Engineer: The target is a DUF192 domain-containing protein from Acidimicrobiales, possibly just one domain of it: MALVPWLVRNGDVLASVETAATHRERRRGLIGRDPLDGVLRMRARSVHTFGMRVPIDVVTCVPTGASGYRVARVLTVVPRRVTRPSLTASVVFEAEAGSFRRWDVRAGDRLEVRGDD

The starting nanobody, numbered sequentially along its chain, is: QVQLQESGGGLVQPGGSLRLSCAASGFTFSINIMGWFRQAPGKEREFVAASVTITGSTNYADSVKGRFTISTDNAKNTVYLQMNSLNSGDTAVYYCAAYIFVYRNGKLEEGFKYWGQGTQVTVSS

Modelled complex:
Amino acid sequence: MALVPWLVRNGDVLASVETAATHRERRRGLIGRDPLDGVLRMRARSVHTFGMRVPIDVVTCVPTGASGYRVARVLTVVPRRVTRPSLTASVVFEAEAGSFRRWDVRAGDRLEVRGDD
Amino acid sequence: QVQLQESGGGLVQPGGSLRLSCAASGFTFSINIMGWFRQAPGKEREFVAASVTITGSTNYADSVKGRFTISTDNAKNTVYLQMNSLNSGDTAVYYCAAYIFVYRNGKLEEGFKYWGQGTQVTVSS
């Protein structure tokens, strides 16, 4: 039975994870998607919001292993913006605006994705 | 002793609604996710919906999005599944499950490790 992977911080599950695996999915991020239940993970050094109608939350991460991450920045990005590219933070998680703040995700936090194939 | 007890199953006409409940008791450790799974005859058990305990974040299988709603009553340690617009493809035994992420006896125990016995939902005219 295939199960959805989960985003975990210090043993606390925060949300389900969907991965944008293709080049098209990474370029689009949350644009044009059906409502996302949890967070969208993608390999990216920068995020844009051209095509979005509402703000989104973005967490940029440095990978620390196959499924581990250290949070570099936590942002709320308004529509029609692009974030500054990072040399070291190569993975991003996108979510509905306010999500990471409500979950108190901060720079320096250690995150894991559990149940990842 | 740990128990998950489902209730609310039954026979319903197509287009109808049904609400399932699952009460959790006996847990001496945190439950990270309360989830619903289902198994139709001759098919593998499949994920339906889940609610993350700490954040309230939810996740739904594509086949039920927009029709099913998971909710919780933390004061009663109870999770609910409201099922609307039911069709014959929803006929199955529905199972409540609890996901743990706990370090015990020198080992990390993680996953949907606790399951109820199931409640039958049948959609037929």

Analyst: All structures and binding effects here come from computation, not measurement.

Engineer: The first mutant is A50->Y, in CDR2, where the alanine rests against the target's W6. What happens?

Analyst: The modelled interface deteriorates sharply, and no reliable binding pose emerges. Alanine has only a methyl group, so there is probably too little room beside W6 for a tyrosine ring.

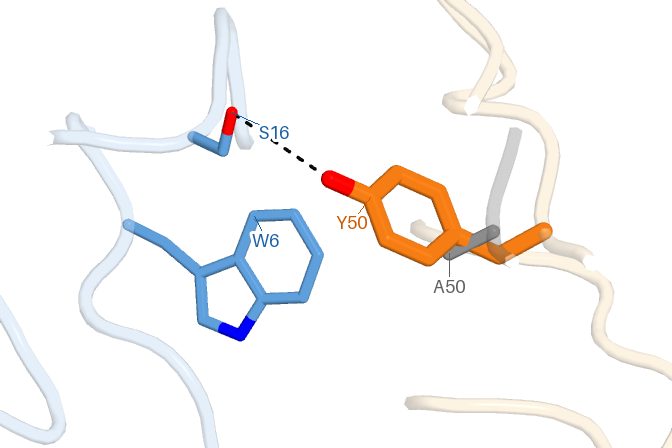
A50->Y beside W6 and S16, with the old side chain gray, the new one orange and target residues blue. Throughout, dashed lines are the polar contacts of just the one model drawn; the text follows the consensus of the predictions, so the two can differ.

Engineer: What about I33->F + A50->F + V52->Y? All three original residues touch the target's W6. I33, in CDR1, also meets its V13, and V52 its V13 and L14.

Analyst: This brings a steep deterioration, with no convincing model of the complex. Three new rings around one tryptophan may overcrowd the patch, though their effects can't be separated.

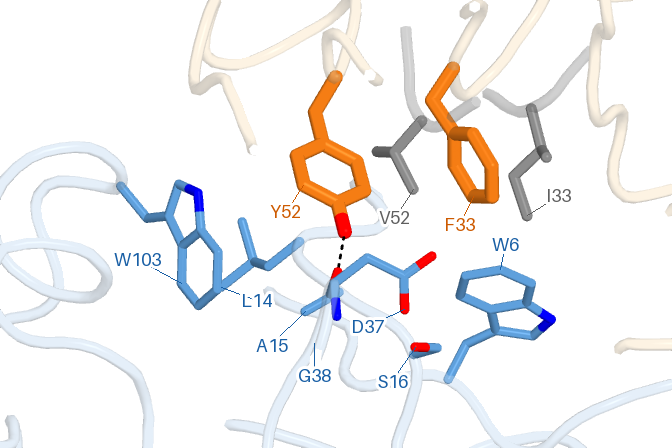
V52->Y and I33->F near the target's W6, L14 and A15.

Engineer: Next is I54->Q + Y99->I. I54 lies against the target's D12, and Y99, in CDR3, against its W6.

Analyst: The modelled interface deteriorates. Q54 hydrogen-bonds to D12, but I99 touches the target's L3 instead of W6. The binder's F101 leaves target residues V8, G11 and R114 for V13, while its Y103 reaches N10 and G11. The lost aromatic packing may outweigh the new bond. We keep the starting design.

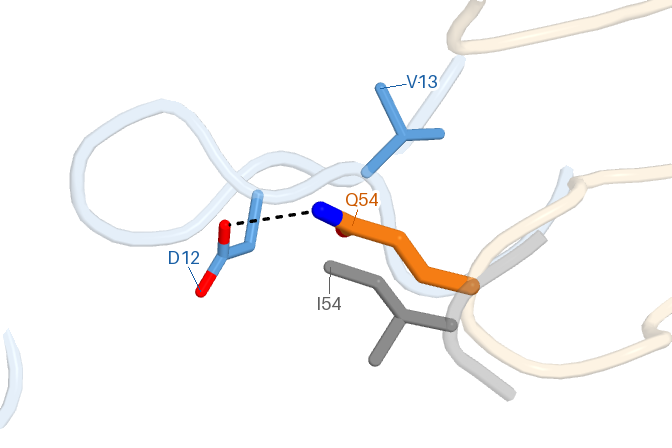
I54->Q with the target's D12 and V13.

Engineer: And T55->M + T58->P + Y99->I? T55 hydrogen-bonds to the backbone of the target's L14 and packs against L14 and W103. T58 only grazes its S16 and D37, and Y99 meets W6.

Analyst: The modelled interface deteriorates badly, leaving the pose uncertain. Methionine lacks threonine's hydroxyl, proline could distort CDR2, and the ring at 99 is gone. Any of these might contribute.

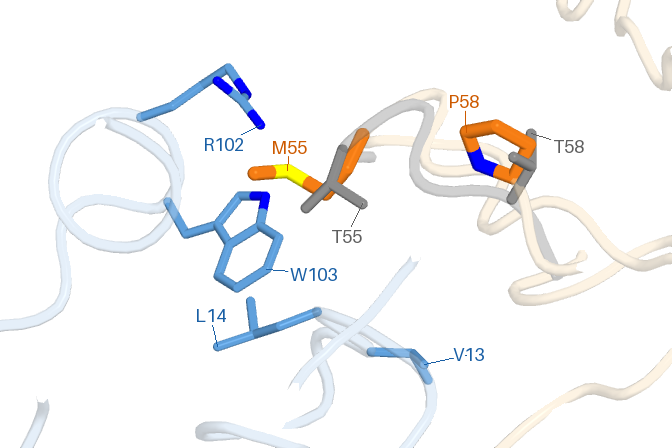
T55->M and T58->P near the target's V13, L14 and W103.

Engineer: Take I33->V + S57->L + N59->S. I33 contacts the target's W6 and V13. S57 touches its A15 and hydrogen-bonds to the D37 backbone, while N59 bonds to S16 and leans on D37.

Analyst: No dependable pose survives, a major deterioration. Leucine has no side-chain hydrogen bond to offer, and the two shorter residues may fall short of their partners.

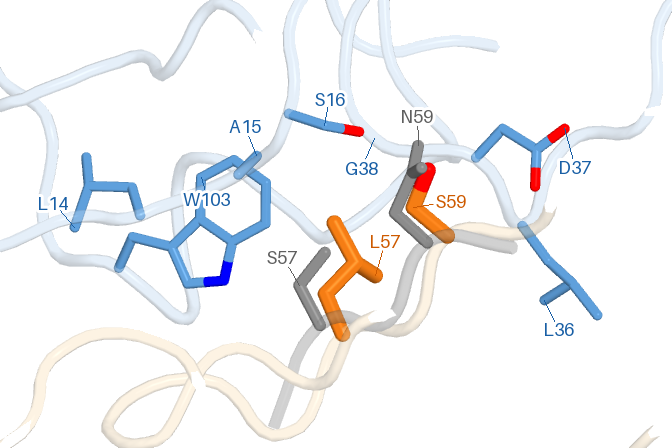
S57->L and N59->S near the target's A15, S16 and D37.

Engineer: How does I54->P + I100->V + Y103->D fare? I54 touches the target's D12, while the two CDR3 residues have no consistent contact.

Analyst: Again the modelled interface deteriorates severely, without a clear pose. Proline may bend CDR2 unfavorably, or the CDR3 replacements may reshape their loop. The contacts don't settle it.

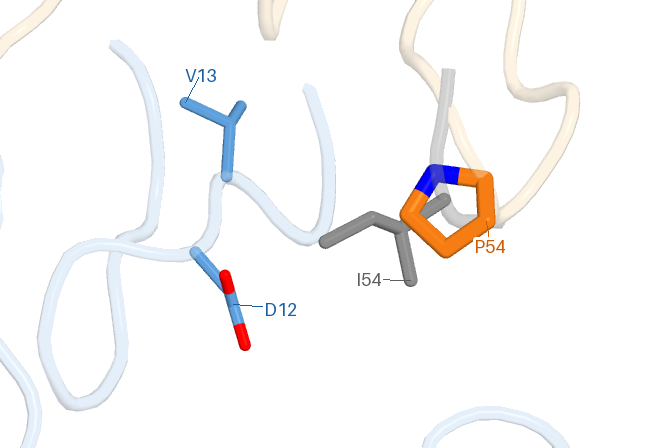
I54->P beside the target's D12 and V13.

Engineer: Consider I33->L + T58->Q + F101->D. I33 sits on the target's W6 and V13, T58 brushes S16 and D37, and F101 packs against V8, G11 and R114.

Analyst: The deterioration is large, and the binder can't be placed with confidence. Aspartate might pair with R114, but it would replace a broad nonpolar surface with a charge next to V8. That is one plausible cause among three replacements.

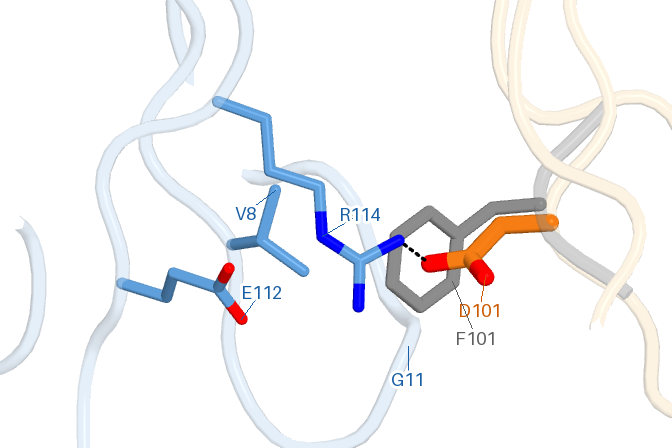
F101->D among the target's V8, G11, E112 and R114.

Engineer: What does S57->F do alone? The serine touches the target's A15 and bonds to its D37 backbone.

Analyst: It makes the modelled interface deteriorate drastically, with no credible pose. The site seems to need a small polar side chain, which would also fit the earlier leucine mutant.

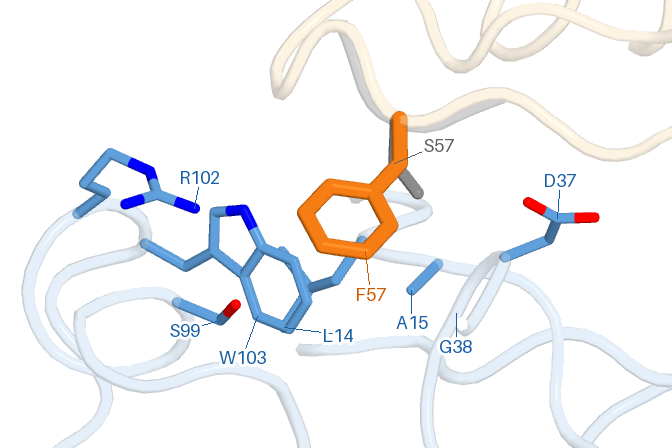
S57->F near the target's A15, D37, G38 and W103.

Engineer: Now N32->K + V52->L. N32, in CDR1, hydrogen-bonds to the target's G11 backbone and touches V13. V52 nestles against W6, V13 and L14.

Analyst: The modelled interface deteriorates greatly, and the binder finds no well-defined position. Lysine may be too long for the backbone bond, or leucine too large for valine's niche.

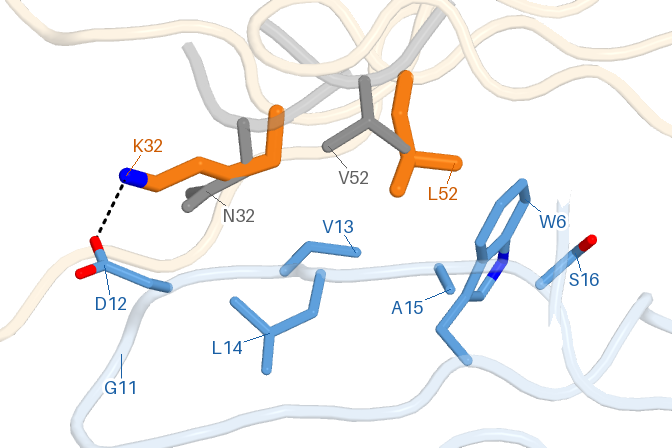
V52->L and N32->K near the target's W6, G11, V13 and L14.

Engineer: Suppose the only replacement is I33->H, at the contact with the target's W6 and V13.

Analyst: That is enough for a sharp deterioration and an unresolved pose. A flat, polar ring probably suits this hydrophobic spot poorly. Phenylalanine, valine and leucine also appear in much poorer mutants, so isoleucine's exact shape may matter, but only histidine is seen alone.

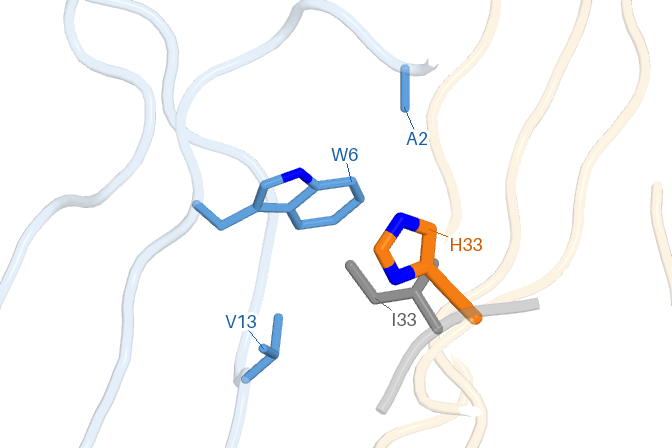
I33->H with the target's A2, W6 and V13.

Engineer: What about I54->G, removing the side chain that lies against the target's D12?

Analyst: The modelled interface deteriorates, though a pose remains. Glycine makes no lasting contact and may loosen the loop. Isoleucine apparently supplies useful packing even beside a charged residue.

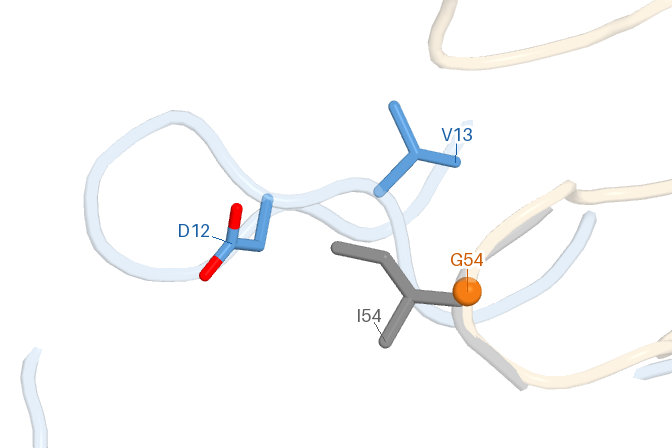
I54->G next to the target's D12 and V13.

Engineer: Then S57->R + Y99->H. S57 contacts the target's A15 and D37 backbone, and Y99 its W6.

Analyst: The modelled interface deteriorates heavily, with no trustworthy pose. Despite the nearby acid, arginine may be too bulky at 57, like leucine and phenylalanine. Histidine could also pack less well on W6. The starting sequence is still the best design so far.

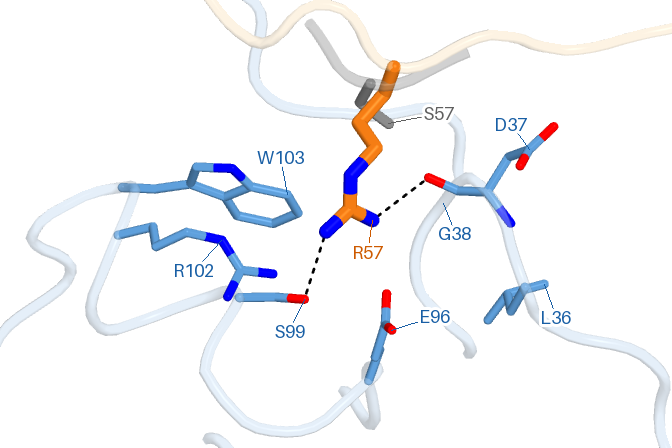
S57->R near the target's D37, E96, R102 and W103.

Engineer: How about T58->R + N59->K + F112->V? T58 skims the target's S16 and D37, N59 touches both and bonds to S16, and F112, in CDR3, contacts its L3.

Analyst: The modelled interface improves, making this the best design so far. K59 gives up the hydrogen bond but still packs on S16 and D37, and forms a salt bridge with the target's E18. R58 remains peripheral, and V112 has no stable contact.

CDR3 shifts too. The binder's F101 trades G11 for V13, its Y103 and L108 reach N10 and V8 respectively, and its E110 loses a salt bridge to R114. Positive charge near the target's D37 and E18 plausibly helps, although no single replacement can be credited.

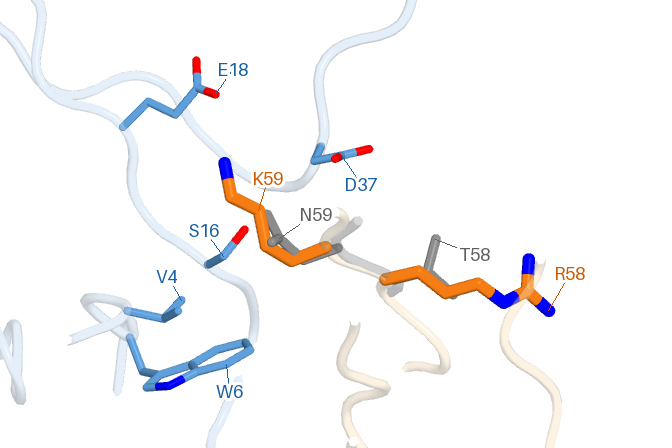
N59->K and T58->R near the target's S16, E18 and D37.

Engineer: On that design, what does K59->R do? The lysine touches the target's S16 and D37 and pairs with E18.

Analyst: The modelled interface deteriorates, so lysine stays. Arginine keeps the packing, adds the target's V4 and hydrogen-bonds to S16, but the E18 salt bridge disappears. Charge alone seems insufficient, and the shape of the charged tip probably matters.

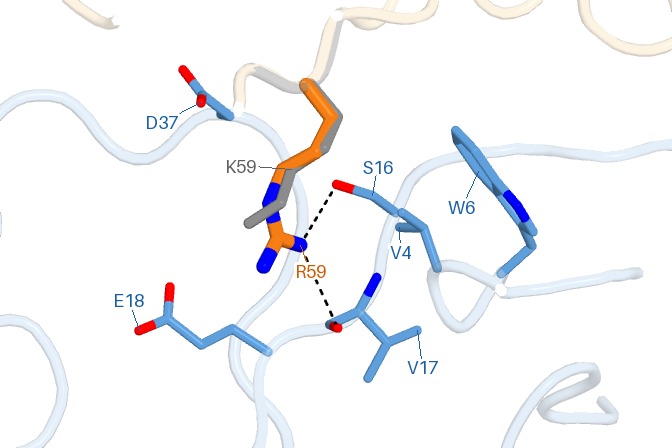
K59->R with the target's V4, S16, E18 and D37.

Engineer: And V112->F, putting the original residue back where valine has no regular contact?

Analyst: With that, the modelled interface improves, and the replacement carries forward. F112 only brushes the target's W6. However, the binder's E110 regains its salt bridge to R114 and F101 returns to G11, while the newer contacts with V13, N10 and V8 fade. The ring may work mainly by positioning CDR3. This also suggests that the earlier gain comes from the pair at 58 and 59.

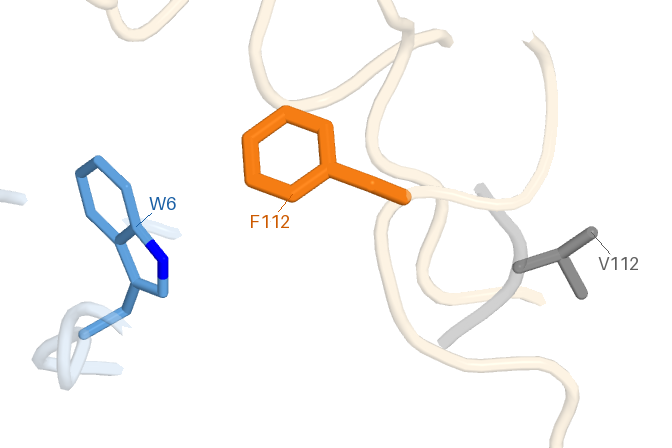
V112->F near the target's W6, with the old binder laid onto the new pose.

Engineer: Next comes A50->L + K59->Y + F112->T. A50 meets the target's W6, and F112 grazes it. K59 now touches V4, S16 and D37 and pairs with E18.

Analyst: The modelled interface deteriorates steeply and yields no firm pose, so none of these is kept. Crowding at 50 would fit the tyrosine and phenylalanine mutants, but losing the charge at 59 or the ring at 112 could also hurt.

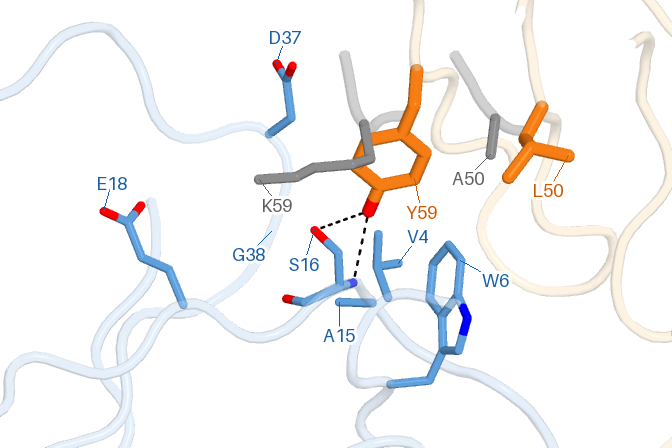
K59->Y and A50->L near the target's W6, S16, E18 and D37.

Engineer: What about R58->K + E110->Y? R58 has only glancing contact with the target's D37, while E110 packs against its R114 and forms the salt bridge.

Analyst: The modelled interface improves, and both replacements stay. K58 still just skims D37. Y110 hydrogen-bonds to R114 and lies along the target's tail from R114 to D117, with backbone hydrogen bonding to D117. The binder's Y99 now bonds to the G115 backbone, and its F112 packs on W6 and bonds through its backbone to D116.

Swapping a negative charge for a ring may let this acidic tail settle against CDR3. The contacts point to Y110, though it is never seen without K58.

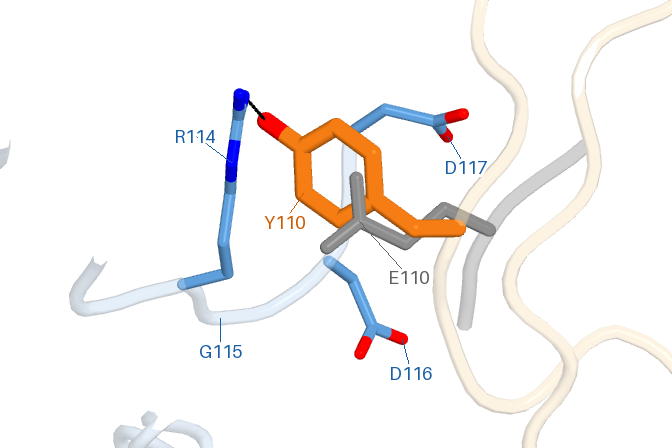
E110->Y with the target's R114, G115, D116 and D117.

Engineer: Which design is best overall?

Analyst: That one, carrying T58->K + N59->K + E110->Y. Its modelled interface is confidently placed and greatly improved over the start: QVQLQESGGGLVQPGGSLRLSCAASGFTFSINIMGWFRQAPGKEREFVAASVTITGSKKYADSVKGRFTISTDNAKNTVYLQMNSLNSGDTAVYYCAAYIFVYRNGKLEYGFKYWGQGTQVTVSS

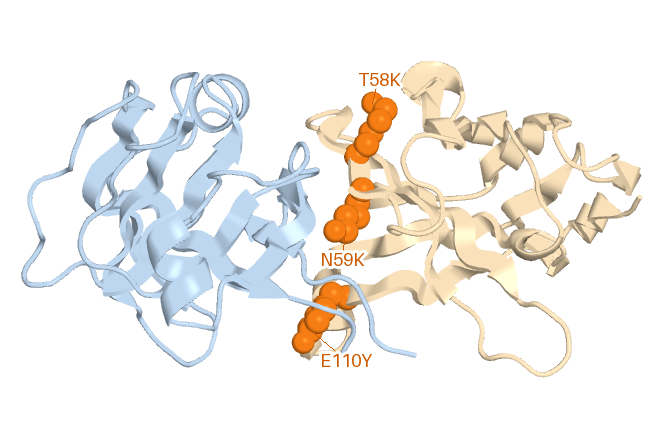
The whole final complex, with the target pale blue, the binder pale orange and the side chains that differ from the start as orange spheres.

Engineer: So what does this target want from a binder?

Analyst: The predictions favor a snug hydrophobic fit around the target's W6 and V13, from the binder's I33, V52, Y99 and a small A50. They favor keeping N32, T55 and S57, compact polar residues that bond to the target's backbone, along with I54 against D12 and F101 against V8, G11 and R114. Several of these are only replaced in combination, so their individual importance is less certain.

Near the target's acidic D37 and E18, the predictions prefer lysine to arginine at 59, although its E18 salt bridge is absent from the final model. Position 58 accepts a positive charge. In CDR3, they favor phenylalanine at 112 and tyrosine at 110, along the target's tail. They disfavor bulk at 50 or 57, histidine at 33 and glycine at 54.